The target, a tetratricopeptide repeat protein from Frankiaceae: MDDAQPGGAETDPDALLAKIRRANDLSHQGDLQAARGLYEDVLTRSRDHLGADQLRARAVVATLNLQGVLQQQGDGAGAVALYEDLLARLRRAVGDDHQETLLAEYNVAIIARAVGDMPKAREMFAANFEHRRRVFGDDHPLTVSCREALDETVG

The starting design, a 67-residue minibinder: DDDEDELAEVALQPYKYLFKKLKKSGKPFSKSDVDIFKAGYETISKVFPPPSGSLKKIVEEAEELLK

A model of the two together, with the target as the first chain:
């Protein structure tokens, strides 16, 4: 169903990239609401097609940049929720143990810490650490990196 | 692939802008600022290997300016 690249203009990777660039320009100009609208449109068009590598990459970039806009608007809870939605969709599209899924789990924790939700940050770092240990083993650089982030958060 | 290079460059633009803006402010970087740059670095480096050297430098400099 989604293992072939969609062929319509709605999901054209080049069109989505152009939209991300336009959203970046609007954000740079200070028009955060318009930038948000364009990033959200990229996500609407790509988020059900995350099995396709190019669409997944555009969705990940749009999510990353949109959460920055949401934080600038003071919507920290929205930034966290945005990444949680991406995480849920990645789990369905590429599986729980996929490196991009593990990275998204890590990023939920990072964003939660950035917006000051320390209980959620600790919970998510701990869960991601255990998950990375299971997938990569105790000594893998990504497992160690997550443990360091967790240690920085508990205090 | 030129398309992946273009996407990587587009992804970096907001981080470069934010970094320049914060440096011009003269104020110490917040922990929130550093976390934003770290999340960007990890995501962009994974999606567009090899890791972005310019974003790595941004993270390192932001950590030094946190104080």
């Amino acid at each position: 169903m989604d293992d072939a690249q969609p062929g319509g203009a709605e999901t054209d990777p080049d069109a989505l990239l152009a939209k991300i660039r336009r959203a970046n320009d609007l954000s740079h100009q200070g028009d955060l609401q318009a930038a948000r609208g364009l990033y959200e449109d990229v996500l609407t068009r790509s988020r059900d097609h995350l099995g396709a590598d190019q669409l997944r990459a555009r969705a990940v970039v749009a999510t990353l940049n949109l959460q920055g806009v949401l934080q600038q608007q003071g919507d920290g809870a929205g930034a966290v929720a945005l990444y949680e939605d991406l995480l849920a969709r990645l789990r369905r599209a590429v599986g729980d143990d996929h490196q991009e899924t593990l990275l998204a789990e890590y990023n939920v924790a990072i964003i939660a810490r950035a917006v000051g939700d320390m209980p959620k940050a600790r919970e998510m770092f701990a869960a991601n650490f255990e998950h990375r240990r299971r997938v990569f083993g105790d000594d893998h650089p990504l497992t160690v990196s997550c443990r360091e982030a967790l240690d920085e958060t508990v205090g | 692939d030129d398309d992946e290079d273009e996407l990587a460059e587009v992804a970096l633009q907001p981080y470069k802008y934010l970094f320049k803006k914060l440096k011009k402010s003269g104020k110490p970087f917040s922990k929130s600022d550093v976390d934003i740059f770290k999340a960007g670095y990890e995501t962009i480096s994974k999606v567009f290997p090899p890791p972005s050297g310019s974003l790595k430098k941004i993270v390192e400099e932001a950590e030094e300016l946190l104080k």

The site spans several target helices. The binder's first helix lies along target L17, R21, N24, V61 and L64, while its second reaches target L103, N107, I110, R113 and A114. Everything said here about structure and binding comes from computed models of the complex, not from measurement. Swaps always refer to the binder, and each trial is compared with the working design, the best one so far.

The first trial, P to A at position 14 with A to E at position 39, is predicted to diminish binding sharply. No reliable pose emerges. Binder P14 had rested against target N24 and N65, and A39 had grazed L64, N107, I110 and I111. A charge may be unwelcome in that largely nonpolar spot, though either swap could be responsible.

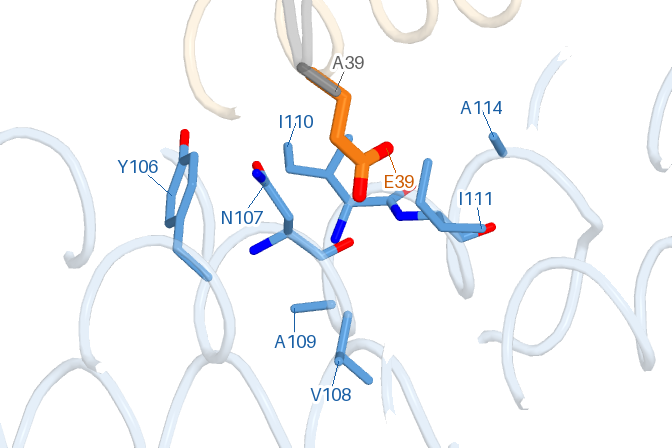
A to E at position 39, overlaid on the earlier pose near target N107, I110 and I111, with the old side chain gray, the new one orange and target residues blue. Here and below, any dashes link polar atoms that lie close in one sampled model; only those that persist from model to model count as bonds in the text.

Next come D to F at position 3, D to Y at position 35 and I to L at position 44, which together diminish predicted binding. The model cannot place this variant with confidence. Tyrosine cannot replace the salt bridge from binder D35 to target R113, which may outweigh any relief from removing binder D3 beside the like-charged target D14.

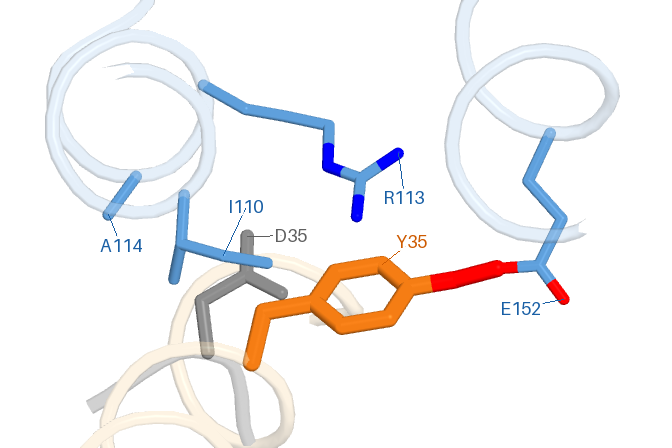
D to Y at position 35, with target I110, R113 and A114.

With A to N at position 11 and Y to L at position 15, predicted binding falls steeply. Again the pose is uncertain. The original residues sat against target V61 and L64 respectively, so a polar amide facing valine and the loss of an aromatic ring are both plausible costs.

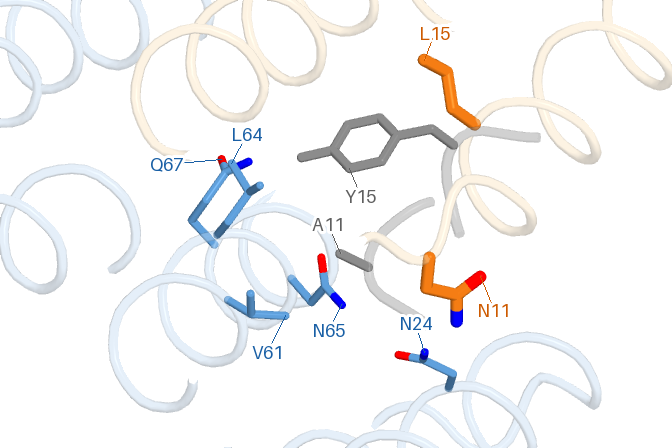
A to N at position 11 and Y to L at position 15, overlaid on the earlier pose near target V61 and L64.

Pairing A to I at position 11 with D to E at position 35 is predicted to diminish binding greatly. The swaps preserve nonpolar character and charge, yet no dependable pose results. Both add bulk, which suggests limited room beside target V61 or around I110 and A114.

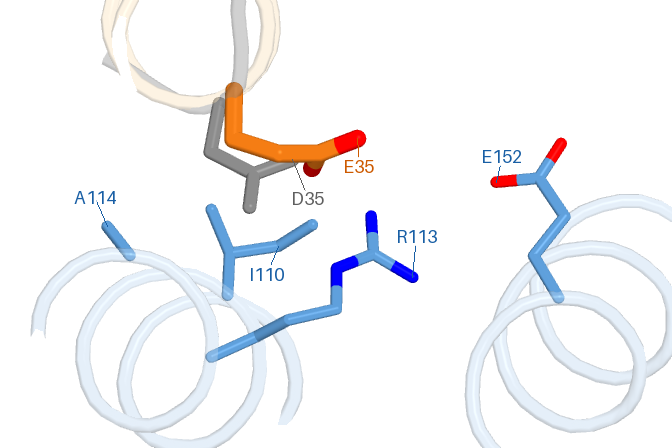
D to E at position 35, overlaid on the earlier pose near target I110, R113 and A114.

Y to M at position 15 and A to V at position 39 leave predicted binding about level. The valine settles against target I110, while the methionine fails to keep tyrosine's contact with target L64. A gain and a loss may be cancelling, and the starting sequence remains the working design.

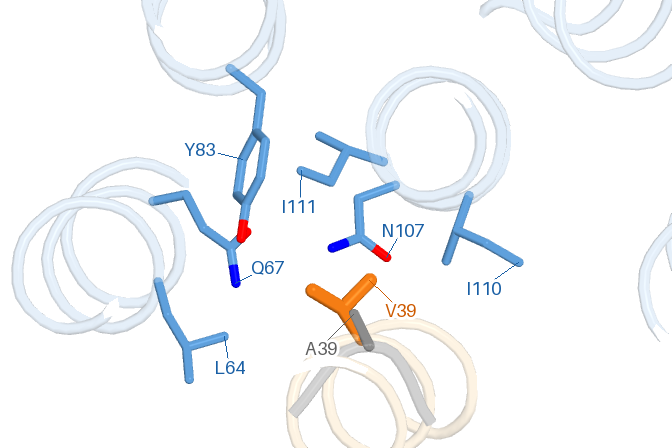
A to V at position 39, with target L64, N107 and I110.

A to V at position 39, now with V to L at position 47, is predicted to boost binding. Binder V39 packs against target N107 and I110, which alanine only brushed, and position 47 shifts from target A57 to V60. Slightly larger nonpolar side chains probably fill the space better. Both swaps enter the working design.

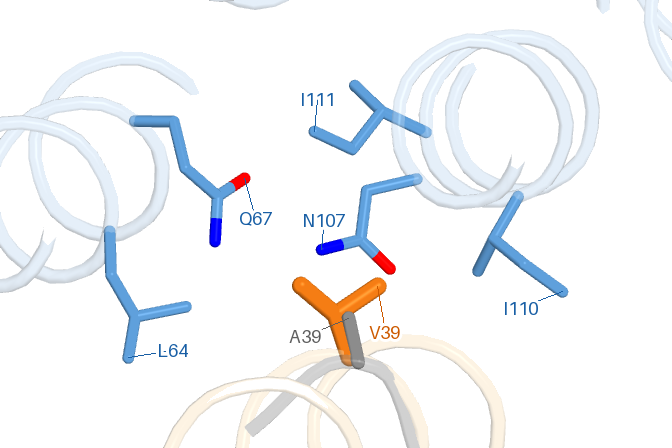
A to V at position 39, with target N107, I110 and I111.

Combining D to E at position 3, E to A at position 4 and K to E at position 46 also boosts predicted binding. Binder E3 keeps the salt bridge to target R58 without sitting close to the negative D14. Binder E46 retains contact with target Q99 and L103, adding a backbone hydrogen bond to Q99 and packing against L142. Position 4 has no lasting target contact either way. Credit cannot be divided, and all three swaps carry forward.

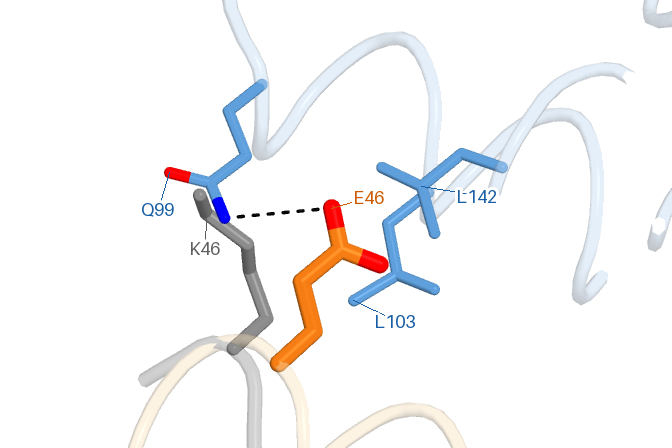
K to E at position 46, with target Q99, L103 and L142.

E to D at position 3 with P to L at position 14 is predicted to diminish binding. The aspartate still pairs with target R58 and hydrogen-bonds to Q54, whereas the leucine touches N65 but loses N24. Proline's compact ring may fit between those asparagines better, although reverting position 3 could contribute.

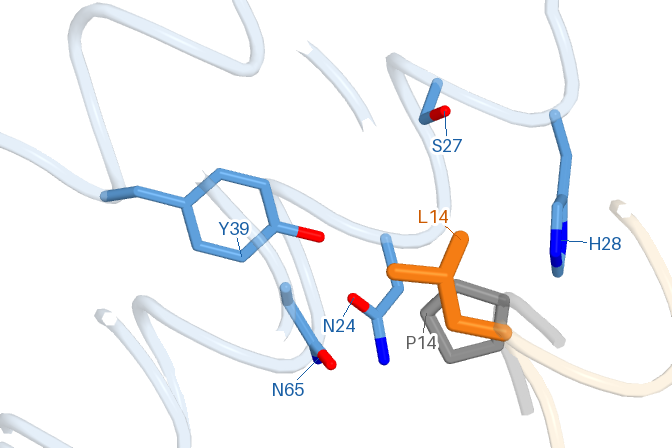
P to L at position 14, with target N24 and N65.

Predicted binding drops heavily with P to A at position 14 and F to L at position 48. No convincing pose is found. Both side chains shrink, so the variant plausibly loses packing at target N24 and N65 as well as at V61, where the binder's loop had placed F48.

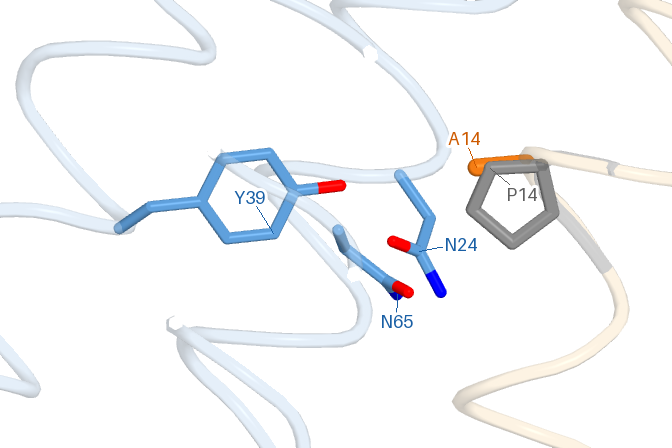
P to A at position 14, with target N24 and N65.

Y to V at position 15 plus V to R at position 39 is predicted to diminish binding severely. In the working design, binder Y15 packs on target L64 and hydrogen-bonds to its backbone and to Q67, and valine does none of this. The arginine reaches target Q71 and still touches I110, but gives up L64 and N107. Its new hydrogen bond seems poor compensation.

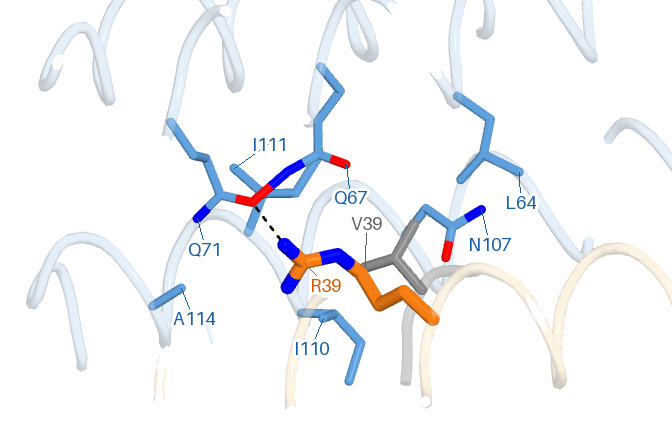
V to R at position 39, with target L64, Q71, N107 and I110.

For A to H at position 11 and E to R at position 42, the model predicts much diminished binding. It offers no trustworthy pose. Histidine may crowd target V61, while the other swap reverses the charge of a residue that lay against target Y106.

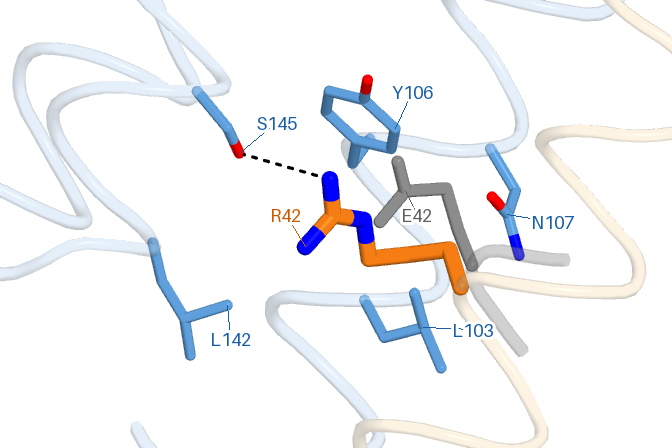
E to R at position 42, with target L103, Y106 and N107.

E to K at position 3, E to F at position 6 and I to V at position 36 bring a large fall in predicted binding. The binder's placement becomes uncertain. The glutamates had formed salt bridges with target R58 and R21, which neither replacement can do, and lysine would likely repel R58. Valine also shortens the side chain that met target Q71.

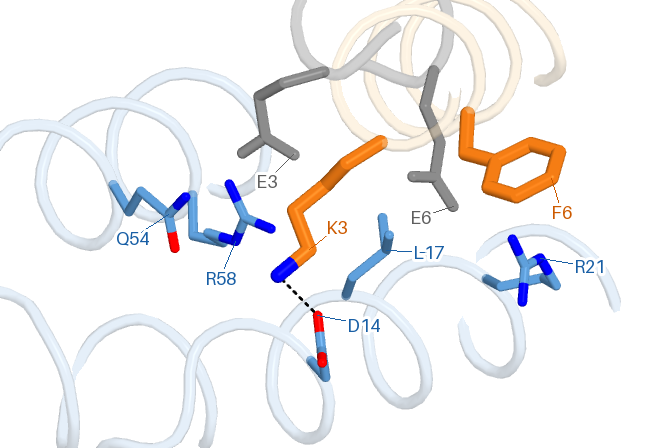
E to K at position 3 and E to F at position 6, with target L17, R21 and R58.

Taken together, E to W at position 3 and Y to L at position 17 are predicted to diminish binding. Tryptophan lies against target Q54 and A57 but forfeits the R58 salt bridge, while the leucine keeps contact with target H28. Extra nonpolar surface apparently does not make up for the charge pair, though contacts elsewhere shift too.

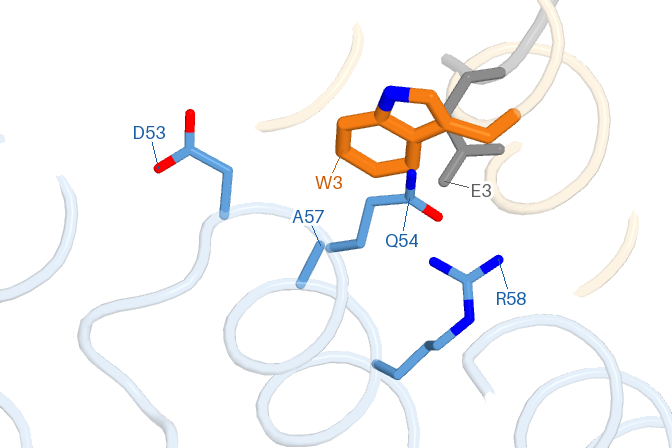
E to W at position 3, with target Q54, A57 and R58.

The set of L to E at position 18, K to E at position 21 and E to P at position 46 greatly diminishes predicted binding. Neither new glutamate holds onto the target, so binder L18's packing on target Q72 is gone. Proline keeps only target L103, losing Q99 and L142, and its lack of a backbone NH may disturb the second helix.

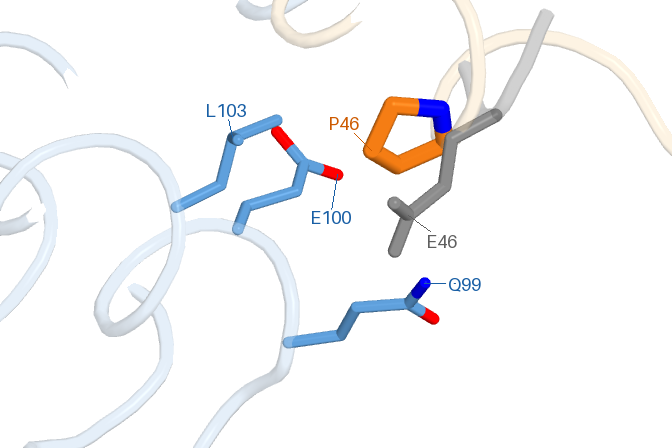
E to P at position 46 near target Q99 and L103, with the old binder overlaid on the new pose.

K to M at position 38 and T to V at position 43 are predicted to diminish binding markedly. Methionine escapes the like charge of target R113 but loses the salt bridge to E152. Valine, close to threonine in shape, still packs on target L64 and L103 but has no hydroxyl to bond with N107. These polar links appear to matter, individually or together.

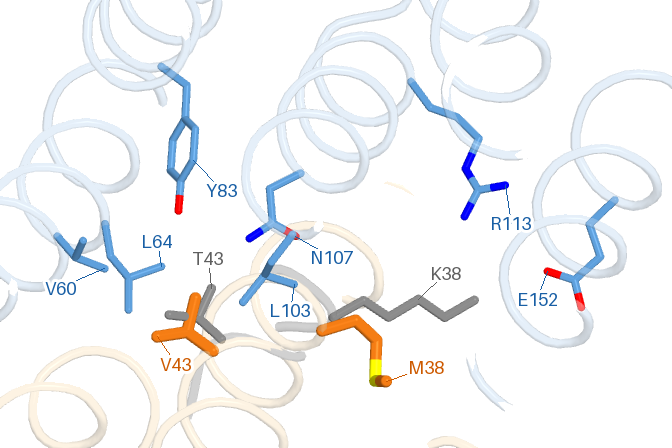
T to V at position 43 and K to M at position 38, with target L64, N107, R113 and E152.

With E to R at position 3, A to Y at position 11 and E to A at position 42, predicted binding is far weaker. The arginine has no stable partner where glutamate had target R58, while the alanine still touches target Y106. Tyrosine reaches target L17 as well as V61, but binder E6 loses L17 and V10 loses I20, suggesting the ring displaces its neighbours.

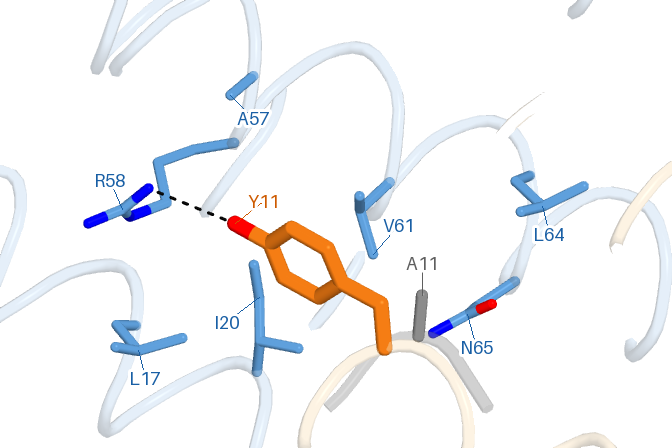
A to Y at position 11, with target L17, I20 and V61.

Q to E at position 13 alongside E to N at position 42 is predicted to boost binding. The contacts do not readily explain this: binder E13 loses a hydrogen bond to target N24 and sits near the negative D25, while N42 simply stays on target Y106. Elsewhere some contacts lapse, but binder Y17 gains a hydrogen bond to the backbone of target H28, and V39 reaches I111. Both swaps join the working design.

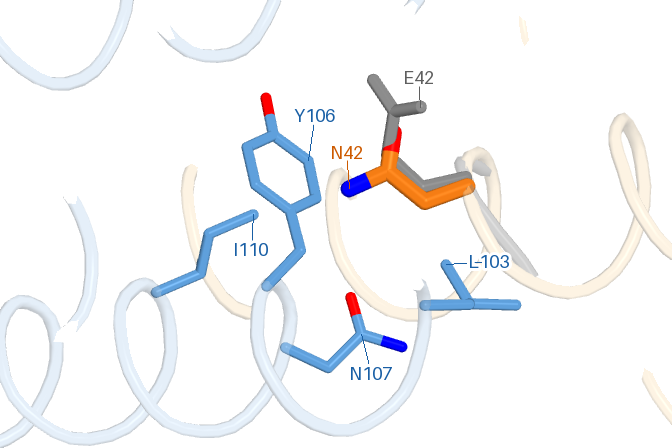
E to N at position 42, with target Y106, N107 and I110.

A to V at position 11 and T to Y at position 43 diminish predicted binding. Both residues touch more of the target, with valine adding L64 and tyrosine adding V60, V61 and L103. However, the threonine's hydrogen bond to target N107 disappears, binder Y15 loses L64, and P14 loses N65. The added bulk probably pushes existing contacts aside.

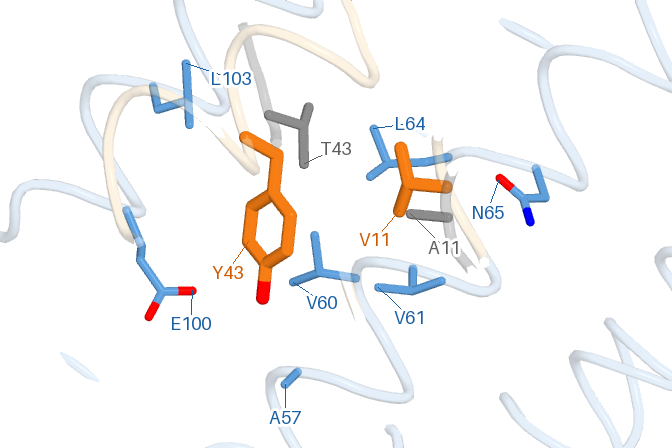
T to Y at position 43 and A to V at position 11, with target V60, V61, L64 and L103.

E to S at position 13, D to F at position 35 and N to M at position 42 are predicted to diminish binding. Serine hydrogen-bonds to target H28, and methionine stays on Y106. Phenylalanine lies against target R113 and A114 but cannot form the salt bridge, and binder S32 loses its hold on A114. The damage around position 35 is the likeliest cause.

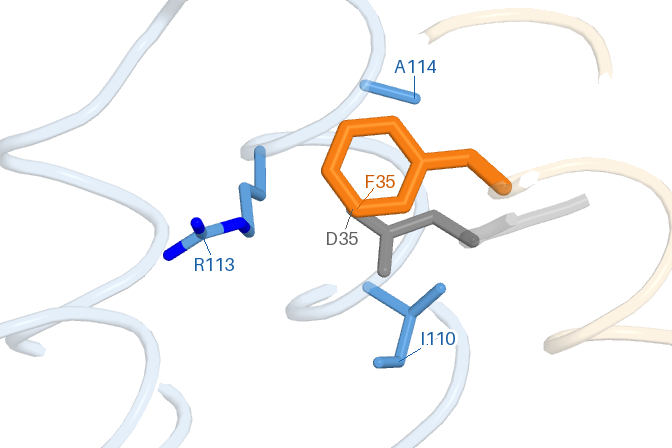
D to F at position 35, with target I110, R113 and A114.

The best design overall is the working design that remains: DDEADELAEVALEPYKYLFKKLKKSGKPFSKSDVDIFKVGYNTISELFPPPSGSLKKIVEEAEELLK

It carries E3, A4, E13, V39, N42, E46 and L47. Its modelled interface is confident, and it is predicted to bind far better than the starting design.

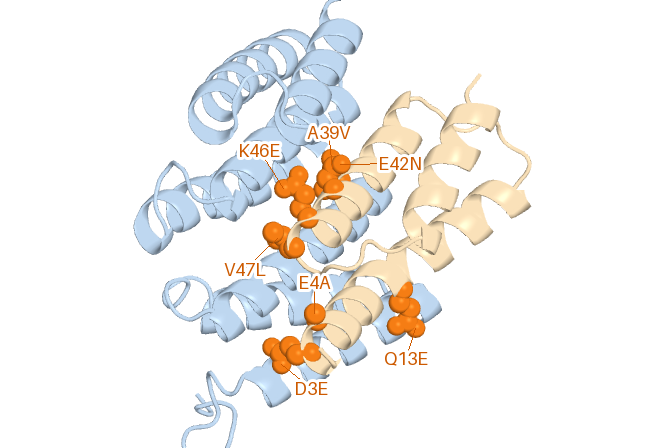
The whole final complex, with the target pale blue, the binder pale orange and side chains that differ from the start as orange spheres.

Since swaps always came in groups, the lessons for individual positions are inferences. The predictions favor acidic binder residues facing the target's arginines: E3 at R58, E6 at R21 and D35 at R113. They also favor keeping binder K38 near target E152, T43 bonded to N107 and E46 beside Q99.

For packing, they favor a small A11 against target V61, P14 against N24 and N65, and Y15 on L64 and Q67, supported by binder V10, L18 and F48. Modest nonpolar growth suits positions 39 and 47, with valine ending up among target Y83, N107, I110 and I111, and leucine against Q99, E100 and L103. The changes to avoid, on these predictions, are anything larger than alanine at 11, replacing the proline at 14, a charge at 39, a positive residue at 3, and trading a salt bridge or threonine's hydrogen bond for nonpolar contact.